Researcher: The target is a phage gp6-like head-tail connector protein: MVSLEEMKQYLRIDYPDDDELITSLIQQAQIYIDSCCGINYKLHTDKVNLANLLIKKMVSDQYDNRGLYLDSKKNGYDRMSSTILELLSNCEGVVNE

The starting design is an 84-residue minibinder: SPSNLSSSEKRRLLAAVLELYQDFVANLEDDEDGRAAKRLMREDSVNALSNYFPGISKDQLREIFDVFEKNGMDAALDLFERLQ

Where does it sit?

Modeller: Its first two helices cover target L50, L53 and L87 and reach target Y10, with charged target residues R12, D46, K56 and K57 nearby. All structures and outcomes here are computed, and none is confirmed by experiment.

Researcher: Binder F24 touches target Y10, K57 and S60, binder L28 and D33 touch target R12, and binder A48 meets target N49. What affinity change is expected for F24Q, L28Q, D33E and A48L together?

Modeller: A large decrease. No reliable pose emerges. Losing the aromatic ring at binder position 24 may contribute, but the swaps cannot be separated.

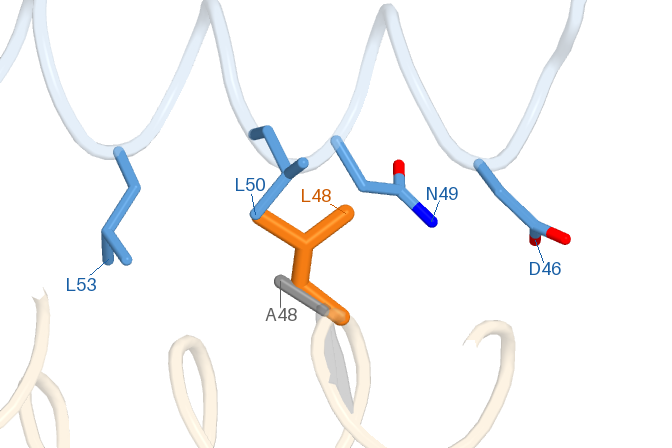
A48L laid onto the earlier pose near target N49, L50 and L53, with the old side chain gray, the new one orange and target residues blue. Throughout, dashed lines are the polar contacts of just the one model drawn; the text counts only contacts that most of the models share.

Researcher: Binder N27 grazes target R12 and D61. Is N27K, with A48V beside target N49, likely to gain or lose affinity?

Modeller: Likely neither, so the starting design remains the incumbent, the best so far. Binder V48 adds target L50 and L53 to its contacts. Binder K27 forms a salt bridge with target D61 but approaches target K57, where repulsion may offset the gains.

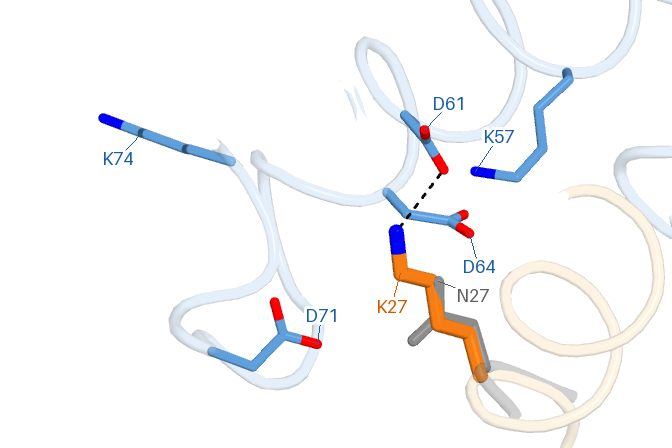
N27K with target K57, D61 and D64.

Researcher: Binder D44 hydrogen-bonds to target Y10 and pairs with target K56, though close to the target's acidic E6. Binder Y52 lies against target D46, L50 and L87. Does D44F with Y52M raise, lower or preserve predicted binding?

Modeller: It lowers it sharply, and the mutant cannot be placed with confidence. Phenylalanine cannot make the aspartate's polar bonds, and methionine lacks the ring; either loss could matter.

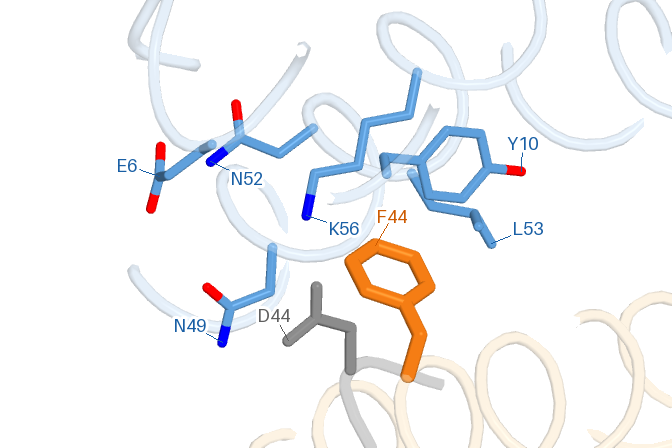
D44F with target E6, Y10 and K56.

Researcher: Binder V17 touches target L53. Does V17Y, with Y52R replacing that same ring, gain or lose affinity?

Modeller: It loses predicted affinity. Binder Y17 contacts target L50, L53 and I84 and hydrogen-bonds to the target's L50 backbone. Binder R52 pairs with target D46, but leaves both leucines and nears the target's positive K47, which may outweigh the additions.

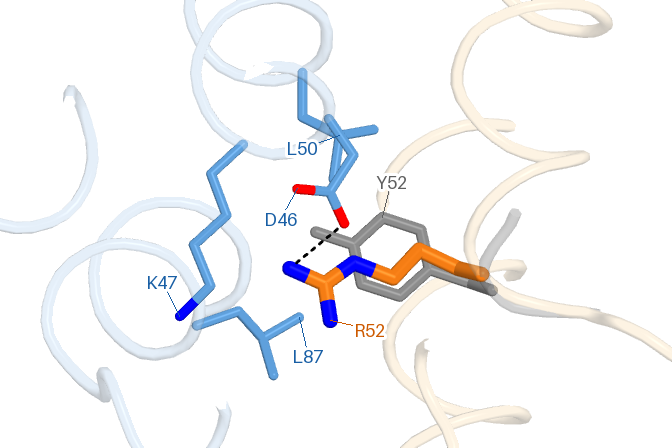
Y52R with target D46, K47, L50 and L87.

Researcher: Binder E29, in a loop, has no lasting target contact, while binder D44 holds target Y10 and K56. Judge E29F with D44L: does binding drop?

Modeller: Yes, predicted binding drops steeply, with no dependable pose. Leucine is near aspartate in size but nonpolar, so the lost polar bonds are a plausible cause.

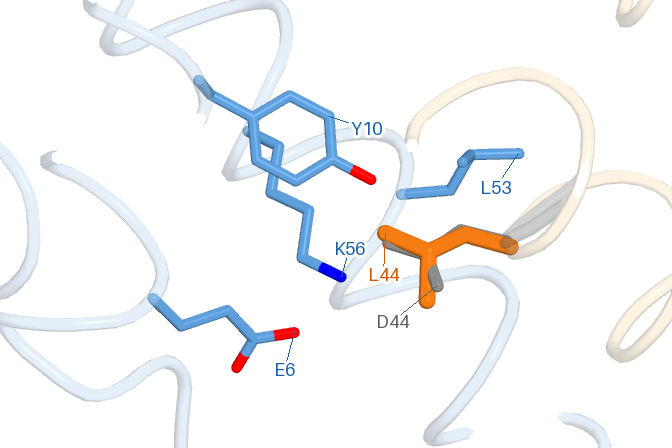
D44L laid onto the earlier pose beside target Y10, L53 and K56.

Researcher: Binder E19, S45, A48 and N51 touch target M80, L53, N49 and D46, respectively. Do E19W, S45W, A48E and N51R together tend to improve or spoil binding?

Modeller: They tend to spoil it badly in the prediction, leaving the placement uncertain. Tryptophan might crowd the interface, or glutamate repel target D46.

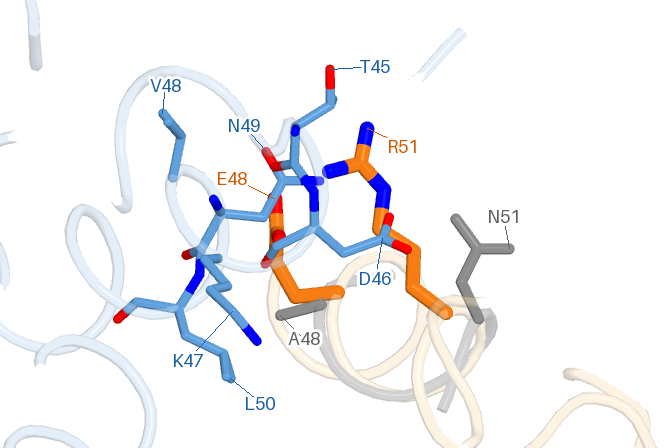
A48E and N51R laid onto the earlier pose near target D46, K47 and N49.

Researcher: What affinity change is expected from D44V, facing target Y10 and K56, with A48E, facing target N49?

Modeller: A large decrease, again without a trustworthy pose. Valine cannot form the salt bridge, and glutamate brings charge near the target's leucines. Both could hurt.

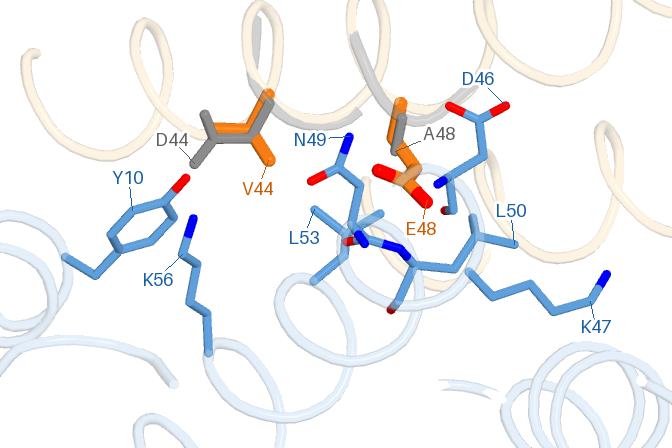
D44V and A48E laid onto the earlier pose among target Y10, N49, L50 and K56.

Researcher: Is L28Y, in the loop touching target R12, with D44G at that salt bridge, likely to gain or lose affinity?

Modeller: Likely to lose a great deal. The pose is unresolved, and glycine may also loosen the helix. Every mutant lacking binder D44 fares much worse, which implicates that residue, although it never changes alone.

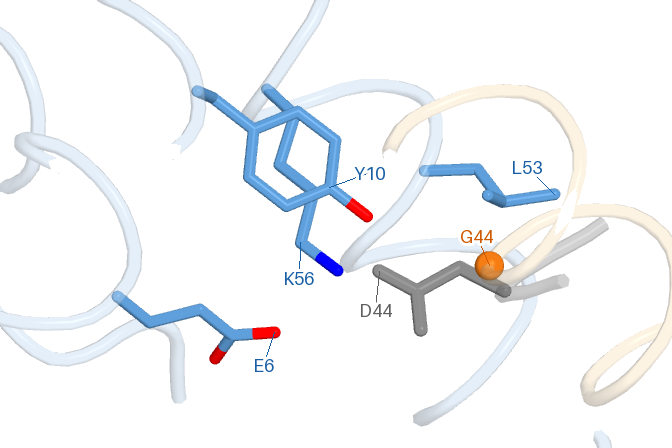
D44G with target E6, Y10 and K56.

Researcher: Binder L40 contacts target Q9 and Y10, and binder F24 spans target Y10, K57 and S60. Does F24V with L40M raise, lower or preserve binding?

Modeller: It greatly lowers modelled binding. Binder M40 keeps the leucine's contacts, whereas binder V24 retains only target K57. The missing ring is the likelier cause.

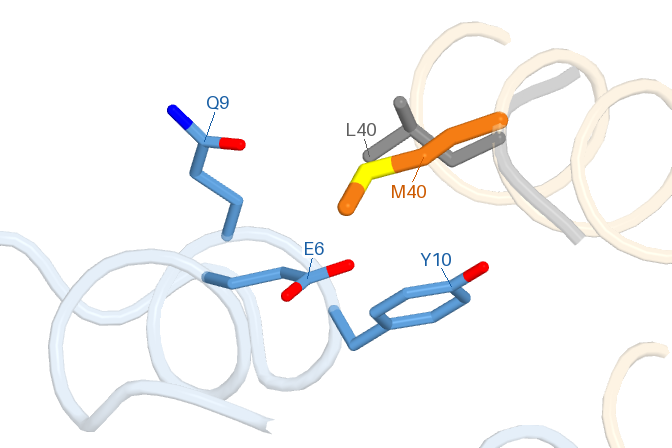
L40M with target E6, Q9 and Y10.

Researcher: Binder L20 touches only target K57, beside the binder's F24 ring, while binder A48 and N51 meet target N49 and D46. Does the L20M, F24Y, A48V and N51Q mutant gain or lose affinity?

Modeller: It gains predicted affinity and becomes the incumbent, carrying all four swaps forward. Binder M20 adds target L53, L54 and I84, and binder V48 adds target L50 and L53. Binder Y24 hydrogen-bonds to the target's Y10 backbone, and binder Q51 to target N49. Fuller hydrophobic coverage and new polar bonds may share the credit, though A48V brings no gain alongside N27K.

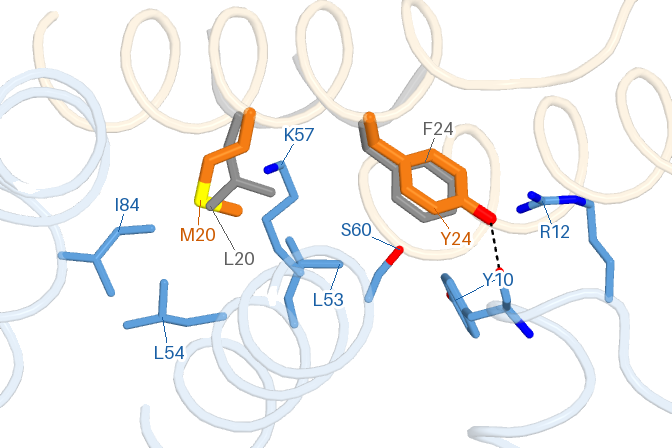
L20M and F24Y with target Y10, L53, L54, K57 and I84.

Researcher: Binder A37 touches target R12. Binder Y52 now rests on target D46 and L50 and hydrogen-bonds to the target backbone at D46 and K47. Judge A37Q with Y52F: does binding drop?

Modeller: No, predicted binding climbs, and both swaps join the incumbent. Binder Q37 bonds to the target's Y10 backbone as binder Y24 lets it go, and binder D33 gains a salt bridge with target R12. Binder F52 lies against target D46, K47 and L50, suggesting that the ring suffices without its hydroxyl.

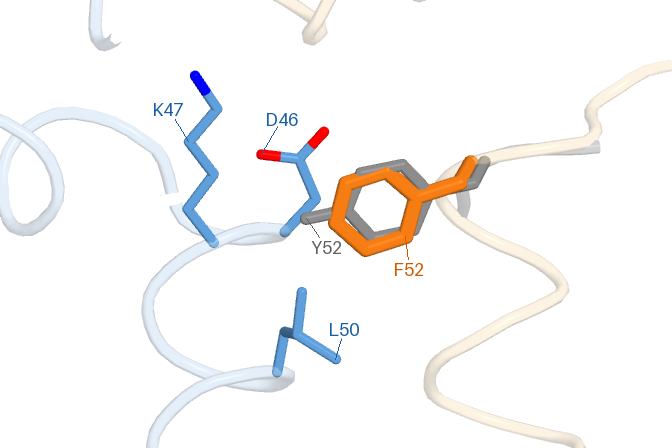
Y52F with target D46, K47 and L50.

Researcher: Binder S1 brushes target H44, binder E9 touches target L87, binder L13 touches target L50 and L87, and binder Y24 meets target K57 and S60. Do S1Q, E9D, L13Y and Y24Q tend to improve or spoil binding?

Modeller: They are predicted to spoil it severely. Binder Q1 and D9 make no stable contact, binder Y13 loses target L50, and binder Q24 loses target S60 while bonding to target Y10. Poorer packing along the first helix may explain it.

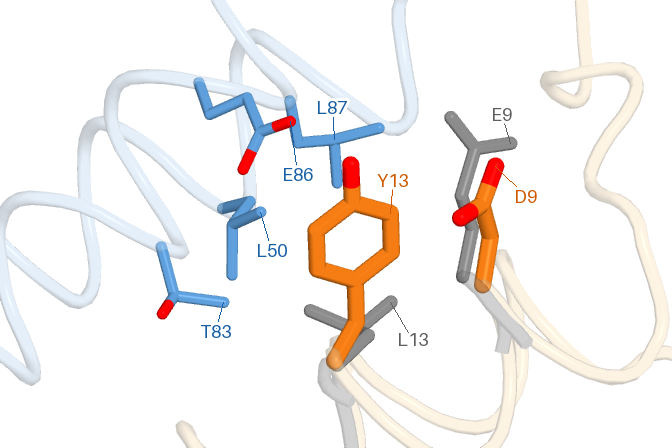
L13Y and E9D with target L50, T83, E86 and L87.

Researcher: Binder E9 touches target L87, while binder N27, Q37 and Q51 hydrogen-bond to the target's K73, Y10 backbone and N49, respectively. What affinity change is expected for E9Q, N27K, Q37N and Q51N?

Modeller: A large decrease. Binder Q9 and N37 preserve the earlier contacts, but the shorter binder N51 loses target N49. Binder K27 exchanges its hydrogen bond for a salt bridge to target D61, near positive target K57. The lost bonds may matter, though they hardly explain the size of the drop.

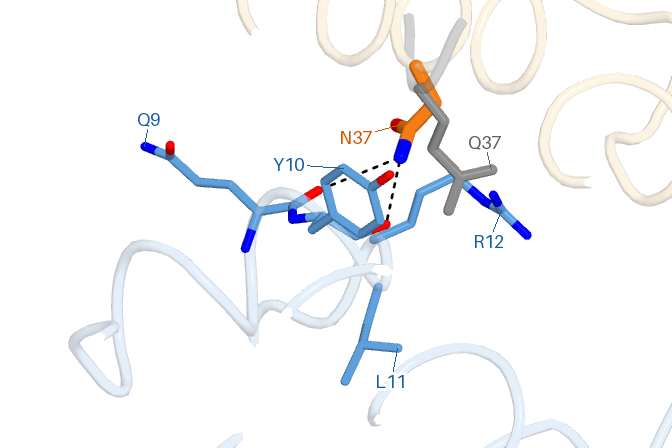
Q37N with target Q9, Y10, L11 and R12.

Researcher: Binder M41 contacts target Y10, L53 and K57, and binder S45 just reaches target L53. Is M41A with S45E likely to gain or lose affinity?

Modeller: Likely to lose heavily. Binder A41 has no lasting contact, binder E45 lies on target L53, and binder D23 loses its salt bridge with target K57. A gap and a charge beside a leucine would both suit this patch poorly.

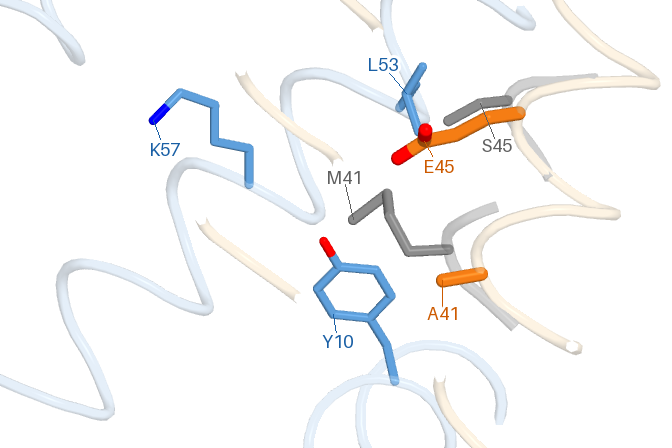
M41A and S45E with target Y10, L53 and K57.

Researcher: Binder S3 hydrogen-bonds to target D46, binder R12 pairs with target E86, and binder L13 and F52 share target L50. Do S3Y, R12F, L13F and F52Y raise, lower or preserve binding?

Modeller: They lower computed binding sharply. Binder Y3 leaves the target, and binder F12 merely skims target T83. Binder F13 keeps both target leucines, while binder Y52 loses target K47. The vanished polar bonds are plausible causes, but no swap is isolated.

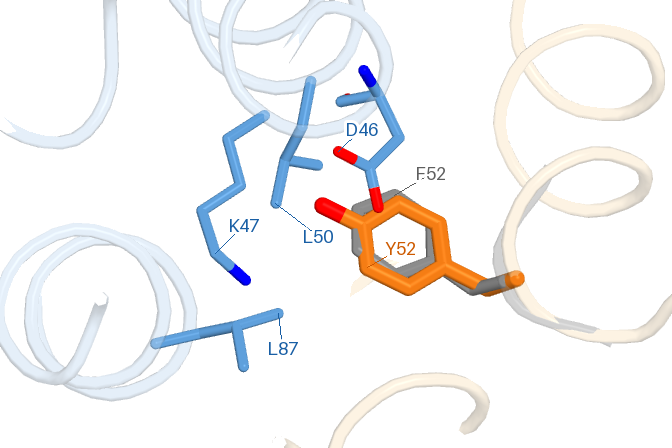
F52Y with target D46, K47, L50 and L87.

Researcher: Binder E9 rests on target L87, and binder D33 pairs with target R12. Does E9Q with D33G gain or lose affinity?

Modeller: Neither; predicted affinity is about unchanged, and the incumbent stays. Binder Q9 still touches target L87, while binder G33 gives up the salt bridge, which therefore seems dispensable.

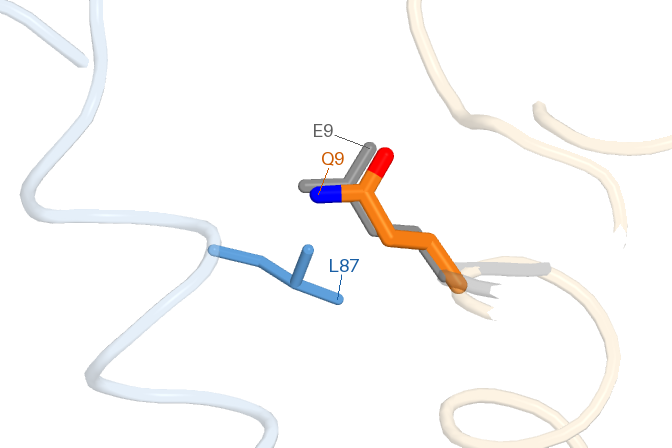
E9Q with target L87.

Researcher: Binder M20 covers target L53, L54 and K57, and binder V48 covers target N49, L50 and L53. Binder Q37 and Q51 bond to target Y10 and N49. Judge M20L, Q37A, V48A and Q51N: does binding drop?

Modeller: Yes, it is predicted to drop. Binder L20 and A48 both lose target L53, and binder A37 and N51 lack the hydrogen bonds. The larger side chains probably help as a group by reaching farther.

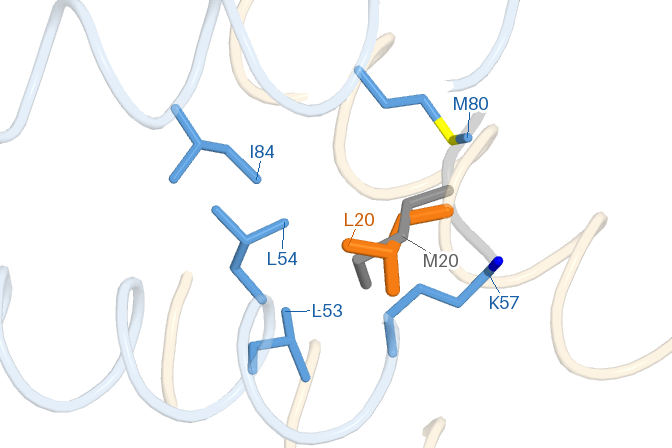
M20L with target L53, L54 and K57.

Researcher: Which design is best overall?

Modeller: The one carrying L20M, F24Y, A37Q, A48V, N51Q and Y52F, predicted with a confident interface to bind far better than the start: SPSNLSSSEKRRLLAAVLEMYQDYVANLEDDEDGRAQKRLMREDSVNVLSQFFPGISKDQLREIFDVFEKNGMDAALDLFERLQ

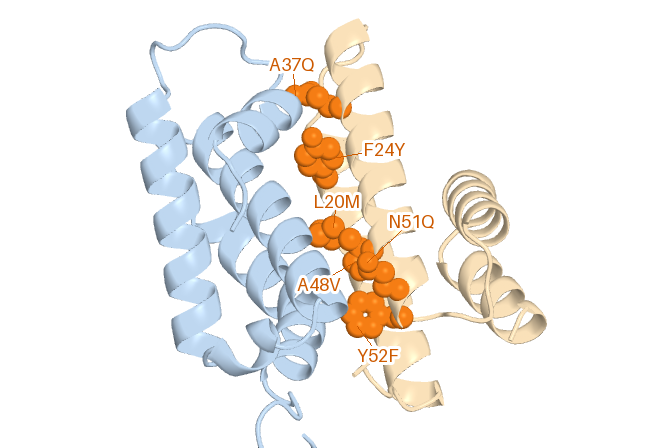
The final complex, with the target pale blue, the binder pale orange and the side chains changed from the start as orange spheres.

Researcher: What does this target want from a binder?

Modeller: The predictions favor hydrophobic cover over target L50, L53, L54 and L87, supplied by binder L13, M20, M41, V48 and F52, plus an aromatic ring at binder position 24 against target K57 and S60. Around that, they favor aspartate at binder position 44 for target Y10 and K56, and glutamines at binder positions 37 and 51 for the target's Y10 backbone and N49. Binder S3 and R12 may help through target D46 and E86, while the charges at binder positions 9 and 33 appear optional.

They disfavor replacing binder D44 with a nonpolar residue, removing the rings at binder positions 24 and 52, shrinking binder M41, or setting glutamate beside the target's leucines. Because every mutant combines swaps, each preference at a single position remains an inference.